A minibinder against a bacterial YheU family protein

A phenylalanine on a β-strand was the only aromatic residue in the site examined on this target, a bacterial YheU family protein. Around it lay a glutamate-rich loop and a helix with both small and acidic side chains. The binder was an 81-residue helical miniprotein.

Target sequence: MSEIDARLIEVPFEQLTPEALQGVLEEYCTRGGYESEISLESRIAEIRRRLAAGQARLVFDPEEGLVNVVERRV

Starting binder: SSPEEDEAREASRRHMRALAKTDWSWPNKLKALLQLIVISAEYLRLIRAAKSKEEKERLVKEGDEAMGEFMKKSAKEVAAQ

The predicted pose of the binder on its target:
């Protein structure tokens, strides 16, 4: 259940500059368009909180060339 | 997102997939990935802010070229290690 797909590479979010982290989260949240009553800023803030709490992590998918936010159940 | 944003996302994916296919060490791949993320994010922000389709199209090309040039420079640096 907690195993990461062997092809995925964890991106340590703590090593990203604030600019890079913001850009990753903006891309992720807008990746299919954005239609929400919740502001993009609020959605990003929630993801940042989950990352800081260890409830989520960033992974790079080398086959897709994408960085995704995935849940980490503790 | 606009068609130009989608085009820029595809260019970023191409460069990140190309990075993934290298035989570089993990530290070198991670370092380059972090910088590709920075470049990609900056150009997406610029494209989103641009006021004309022509300006957006120029920024897509410019971002693709910036990522490509970064990858070429990085390959030379890794080869010199």
């Amino acid at each position: 259940m907690s195993e990461i797909d062997a092809r995925l590479i964890e991106v340590p979010f703590e090593q990203l500059t604030p600019e890079a982290l913001q850009g990753v989260l903006e891309e992720y949240c807008t990746r299919g368009g954005y239609e929400s009553e919740i502001s993009l800023e609020s959605r990003i803030a929630e993801i940042r909180r989950r990352l800081a709490a260890g409830q989520a992590r960033l992974v790079f998918d080398p086959e897709e060339g994408l960085v995704n936010v995935v849940e980490r159940r503790v | 997102s606009s068609p130009e944003e989608d085009e820029a996302r595809e260019a970023s994916r191409r460069h990140m997939r190309a990075l993934a296919k290298t035989d570089w060490s993990w530290p070198n791949k991670l370092k380059a990935l972090l910088q590709l993320i920075v470049i990609s994010a900056e150009y997406l922000r610029l494209i989103r802010a641009a006021k004309s389709k022509e300006e957006k199209e120029r920024l897509v090309k410019e971002g693709d070229e910036a990522m490509g040039e970064f990858m070429k420079k990085s390959a030379k640096e890794v080869a010199a290690q």

Every structure and outcome described here came from computational prediction, and none was measured. Each mutant was made from the best binder so far, called the template, and compared with it.

1. The mutation p.Arg9Glu came out far behind in the prediction. Arg9, on the binder's first helix, had formed a salt bridge with target Glu27 and hydrogen bonds to Thr30 and the backbone of both residues. Glutamate only grazed Glu27, and probably suffered from bringing a negative charge to an acidic surface.

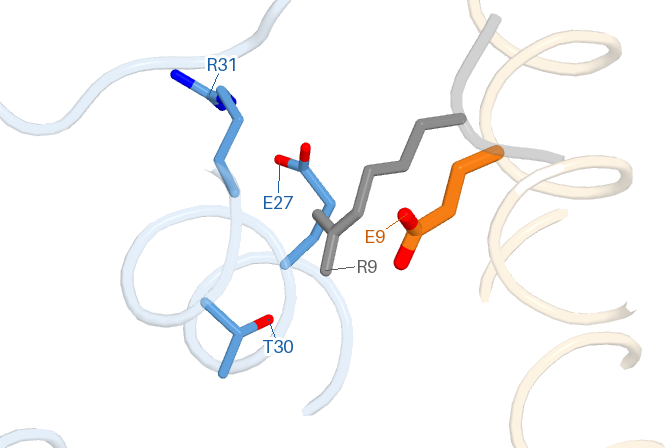
The p.Arg9Glu mutation beside target Glu27, Thr30 and Arg31, with the old side chain gray, the new one orange and target residues blue. These views use one predicted model apiece and draw its polar contacts as dashes; the text goes by what most predictions agree on, which may be fewer bonds.

2. With p.Ala20Asn, the mutant fell far behind in the prediction. Binder Ala20, further along the first helix, had rested against target Phe60 and Pro62. The mutant could not be placed reliably, but a larger, polar amide plausibly fitted poorly against these two nonpolar rings.

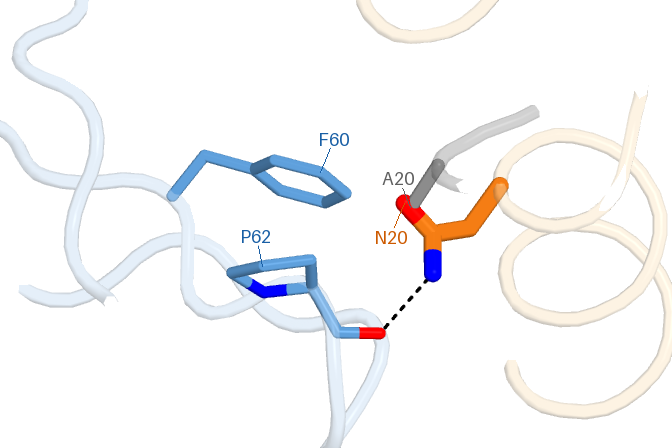
The p.Ala20Asn mutation with target Phe60 and Pro62.

3. The prediction put p.Arg9Tyr far behind. Tyrosine lay against target Glu27 without arginine's salt bridge or hydrogen bonds, and binder Arg17 lost touch with target Glu63. On this template, packing alone apparently could not replace the interface's only salt bridge.

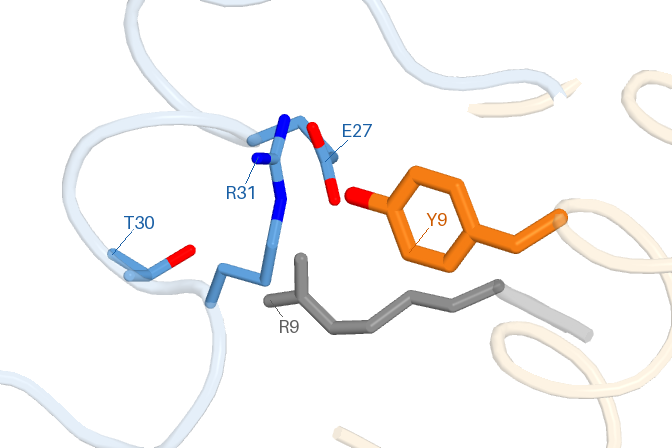
The p.Arg9Tyr mutation near target Glu27, Thr30 and Arg31.

4. The mutant p.Ser1Met/p.Ala41Ser/p.Glu69Arg came out about level and was not kept. At the binder's N-terminus, serine had brushed target Gly33, whereas methionine lay on Gly32. Ser41, on the second helix, covered target Gly23 as alanine had, suggesting that another small residue fitted there. Position 69, on the third helix, had no lasting contact in either form.

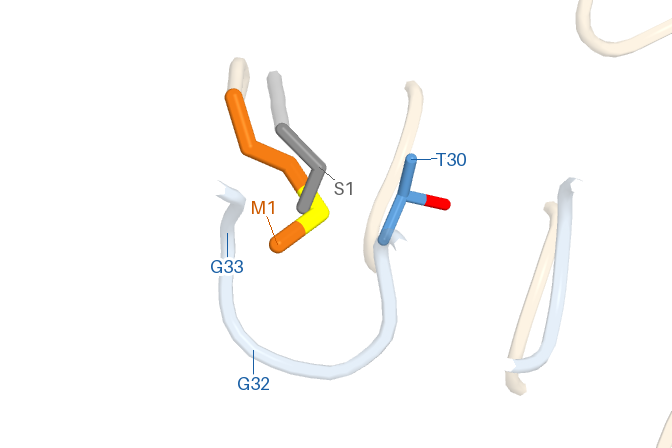
The p.Ser1Met mutation with target Thr30, Gly32 and Gly33.

5. Introducing p.Ala20Thr left the binder far behind in the prediction. Threonine still met target Phe60 and Pro62, but binder Arg17 lost its contact with target Glu63 and its hydrogen bond to the Glu64 backbone. The branched side chain may have nudged the helix off this loop. Together with the asparagine mutant, it suggested little room beyond a methyl group.

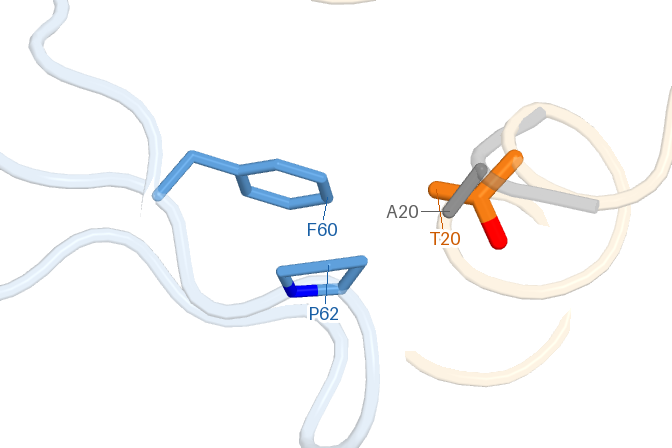
The p.Ala20Thr mutation against target Phe60 and Pro62.

6. For p.Ala41Leu, the predicted result was far behind the template. Leucine reached beyond target Gly23 to Val24 and Glu27, while binder Arg9 lost a hydrogen bond to target Thr30 and binder Ala20 left target Phe60. A glycine lets a neighbouring helix approach closely, and the bulkier leucine probably acted as a wedge.

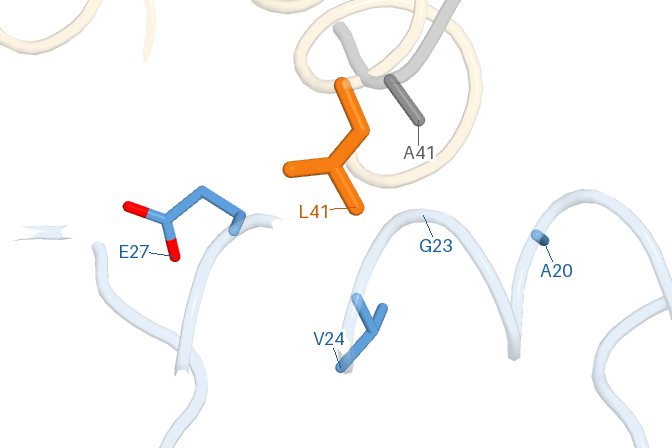
The p.Ala41Leu mutation with target Ala20, Gly23, Val24 and Glu27.

7. The p.Arg13Asn mutant came out far behind in the prediction. Arg13, on the first helix, had lain against target Leu66, and no dependable binding mode emerged without it. Asparagine may have been too short to offer the nonpolar surface of arginine's stem, and it also removed a positive charge near an acidic site.

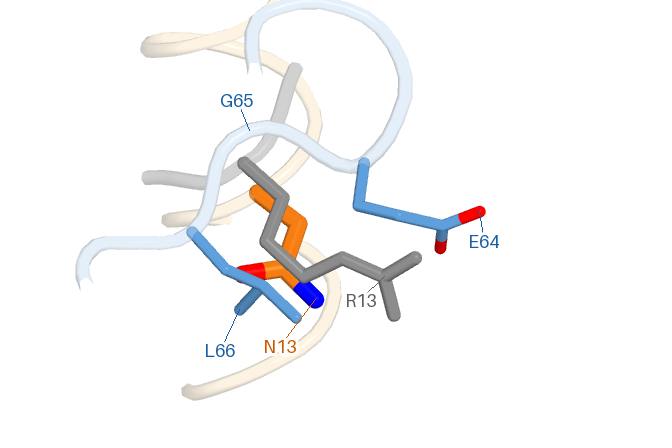
The p.Arg13Asn mutation beside target Glu64, Gly65 and Leu66.

8. Combining p.Arg17Asn/p.Leu34Tyr/p.Val38Ala put the binder far behind in the prediction. Arg17 had held the target's Glu63–Glu64 loop, while Leu34 and Val38, on the second helix, had touched target Leu16 and Ala20 respectively. The mutant's placement was uncertain, and the effects of shortening two side chains and enlarging a third could not be separated.

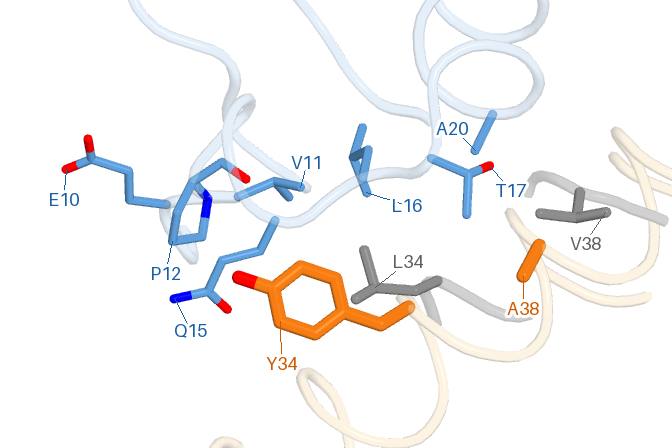
The p.Leu34Tyr and p.Val38Ala mutations near target Val11, Pro12, Gln15, Leu16, Thr17 and Ala20.

9. The mutation p.Val38Thr came out ahead in the prediction and was carried into the template. Threonine has nearly the shape of valine, and it sat on target Ala20 as valine had. Its hydroxyl may have suited the polar surroundings of target Thr17 and Glu19, but no new hydrogen bond appeared, and the contacts did not explain the gain.

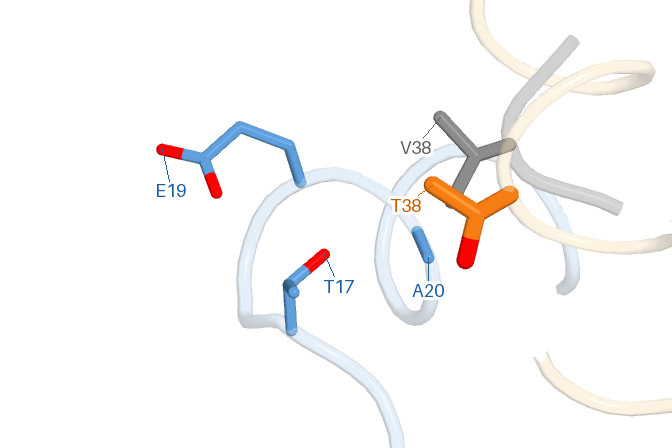
The p.Val38Thr mutation with target Thr17, Glu19 and Ala20.

10. The prediction placed p.Arg17Lys/p.Leu33Ala/p.Ile37Arg far behind. The binder settled in a different orientation, where Lys17 formed a salt bridge with target Glu63 without arginine's bond to the Glu64 backbone. Ala33, on the second helix, still touched target Phe60. Ile37 had met target Leu16 and Val67, whereas Arg37 paired with Glu27 and lay on Gly65 and Leu66. Two new salt bridges apparently did not make up for the disturbed nonpolar packing, though no single mutation could be blamed.

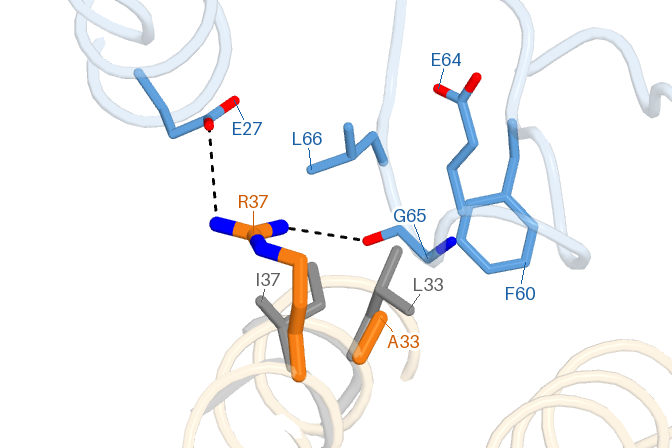
The p.Ile37Arg and p.Leu33Ala mutations with target Glu27, Phe60, Glu64, Gly65 and Leu66, the old binder overlaid on the new pose.

11. On its own, p.Leu33Met came out far behind in the prediction. Methionine kept leucine's contact with target Phe60 and extended to Gly65, but the binder again shifted. Since both residues are hydrophobic, leucine's branched shape was probably what seated the helix against the ring.

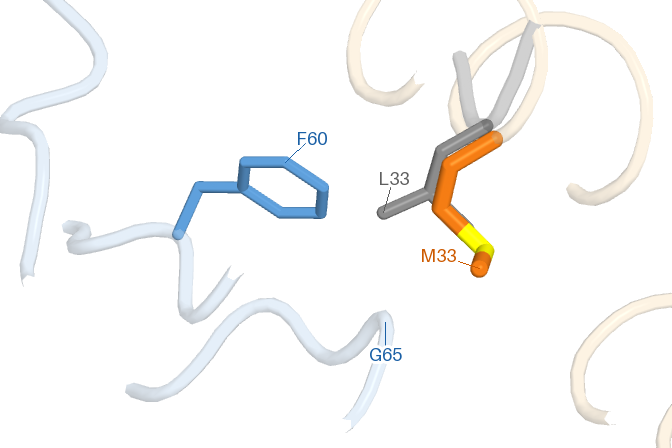
The p.Leu33Met mutation with target Phe60 and Gly65, the old binder overlaid on the new pose.

12. With p.Arg13Trp/p.Leu34Ile/p.Leu44His, the binder came out behind. Tryptophan covered target Gly65 and Leu66 but lacked the hydrogen bond that Arg13 made to the Glu64 backbone in this template. Ile34 retained leucine's contacts with target Gln15 and Leu16, while His44, on the second helix, gave up the contact with Glu27. Binder Arg9 and Arg17 also loosened their hold on target Thr30 and Glu63, so the cost may have been spread across the interface.

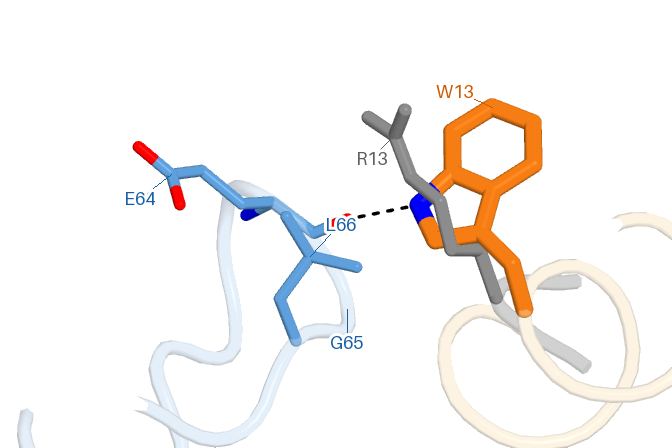
The p.Arg13Trp mutation beside target Glu64, Gly65 and Leu66.

13. The mutant p.Leu34Gln/p.Leu46Lys/p.Phe70Ala came out ahead in the prediction and became the template. Where leucine had touched target Gln15 and Leu16, glutamine packed on Leu16 and Ala20 and hydrogen-bonded to the Thr17 backbone. Binder Arg13 exchanged its bond to target Glu64 for a salt bridge with Glu27, and binder Arg9 gained bonds to the backbone of target Glu27 and Thr30. Binder Leu30 and Ile37 lost contact with target Pro12 and Leu16 respectively. Positions 46 and 70, on the second and third helices, had no stable target contact before or after. Gln34 was thus the likeliest contributor, although it was never tested alone.

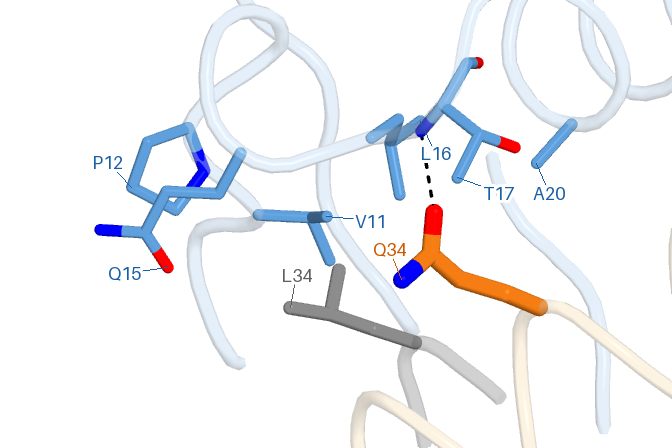
The p.Leu34Gln mutation among target Val11, Pro12, Gln15, Leu16, Thr17 and Ala20.

14. Making p.Ile37Asn set the binder behind in the prediction. Isoleucine had spanned target Ala20, Gly23 and Val24, whereas asparagine reached only Val24. This nonpolar face of the target helix probably offered an amide little in return for the lost packing.

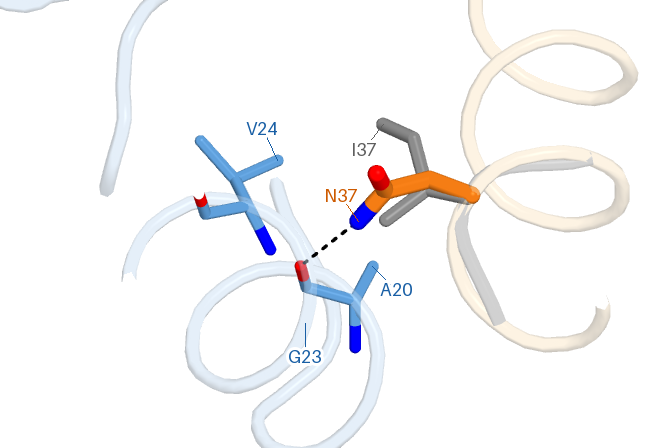
The p.Ile37Asn mutation with target Ala20, Gly23 and Val24.

15. The prediction left p.Arg9Tyr/p.Met16Gln/p.Leu44Asn roughly even with the template, which was retained. Tyr9 again merely packed on target Glu27. Gln16, on the first helix, preserved methionine's contacts with target Phe60 and Gly65, and Asn44 lost only a glancing contact with Glu27. Binder Trp26 gained contact with target Val11, while binder Ala41 left target Gly23. Tyrosine had been costly in mutant 3, so the template or the accompanying mutations apparently cushioned it here.

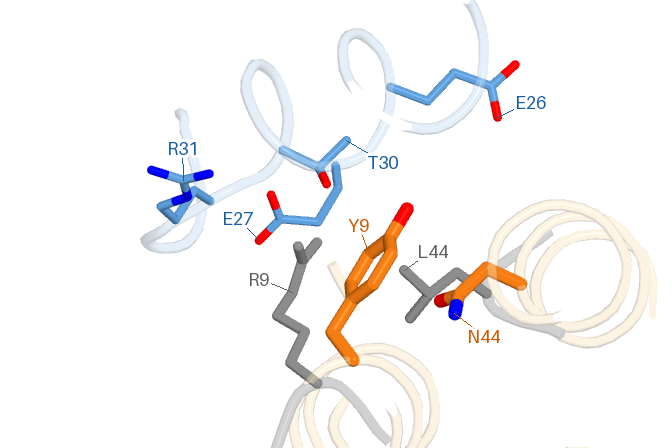
The p.Arg9Tyr and p.Leu44Asn mutations near target Glu26, Glu27, Thr30 and Arg31.

16. The single mutation p.Arg9Leu came out about level in the prediction and was not adopted. Leucine kept only the packing on target Glu27, with the same changes at binder Trp26 and Ala41 as in mutant 15. Arg9 may have mattered less once binder Arg13 could pair with Glu27, and removing it may also have relieved repulsion from target Arg31.

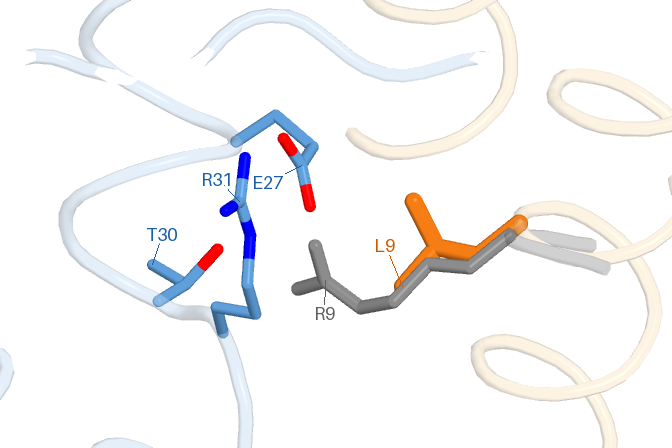
The p.Arg9Leu mutation with target Glu27, Thr30 and Arg31.

17. With p.Ser1Thr, the binder came out neither ahead nor behind, and the template stood. Threonine rested on target Gly32, where serine had skimmed Gly33. As with methionine, this peripheral contact seemed to count for little.

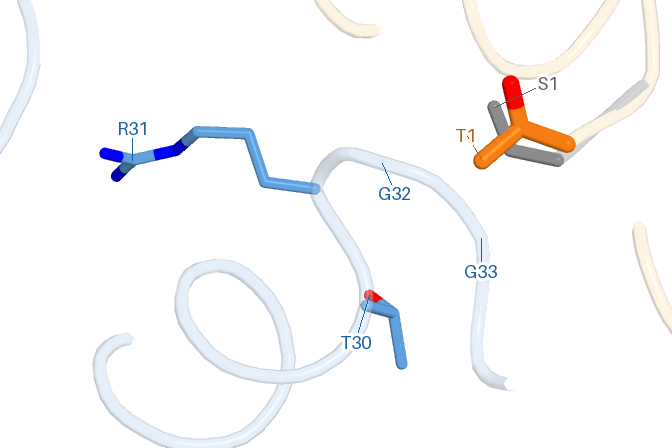
The p.Ser1Thr mutation near target Thr30, Arg31, Gly32 and Gly33.

The best binder was mutant 13, carrying p.Leu34Gln/p.Val38Thr/p.Leu46Lys/p.Phe70Ala relative to the start. It came out far ahead of the starting binder in the prediction, with a confidently modelled interface.

Final binder: SSPEEDEAREASRRHMRALAKTDWSWPNKLKALQQLITISAEYLRKIRAAKSKEEKERLVKEGDEAMGEAMKKSAKEVAAQ

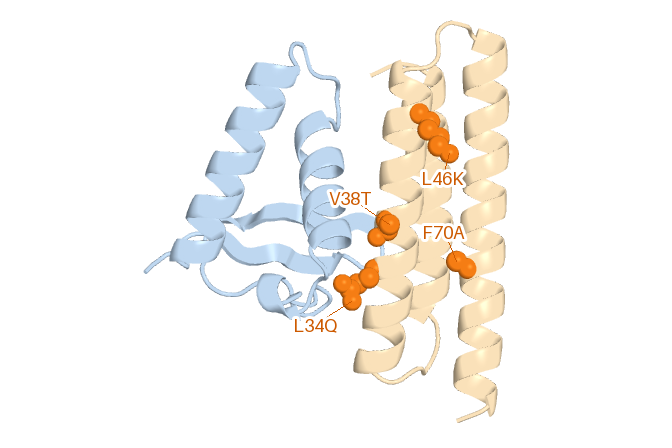
The final complex, with the target pale blue, the binder pale orange and side chains that differ from the start as orange spheres.

The predictions favored a close fit around target Phe60, with alanine at binder position 20, leucine at 33 and a long side chain such as methionine at 16. Against the target helix, they favored nonpolar Ile37 and a small residue at 41, opposite Gly23. Toward target Thr17 and Ala20, they preferred threonine at binder position 38 and, less certainly, glutamine at 34, which could bond to the backbone.

Binder arginines suited the acidic borders in the models, with Arg13 at target Glu27 and Leu66, and Arg17 at Glu63 and Glu64. Binder Arg9 appeared replaceable by a neutral residue only in the template where Arg13 also paired with Glu27. The predictions disfavored an acid at binder position 9, added bulk at 20 or 41, methionine at 33 and a short amide at 13 or 37, even where the mutation added contacts.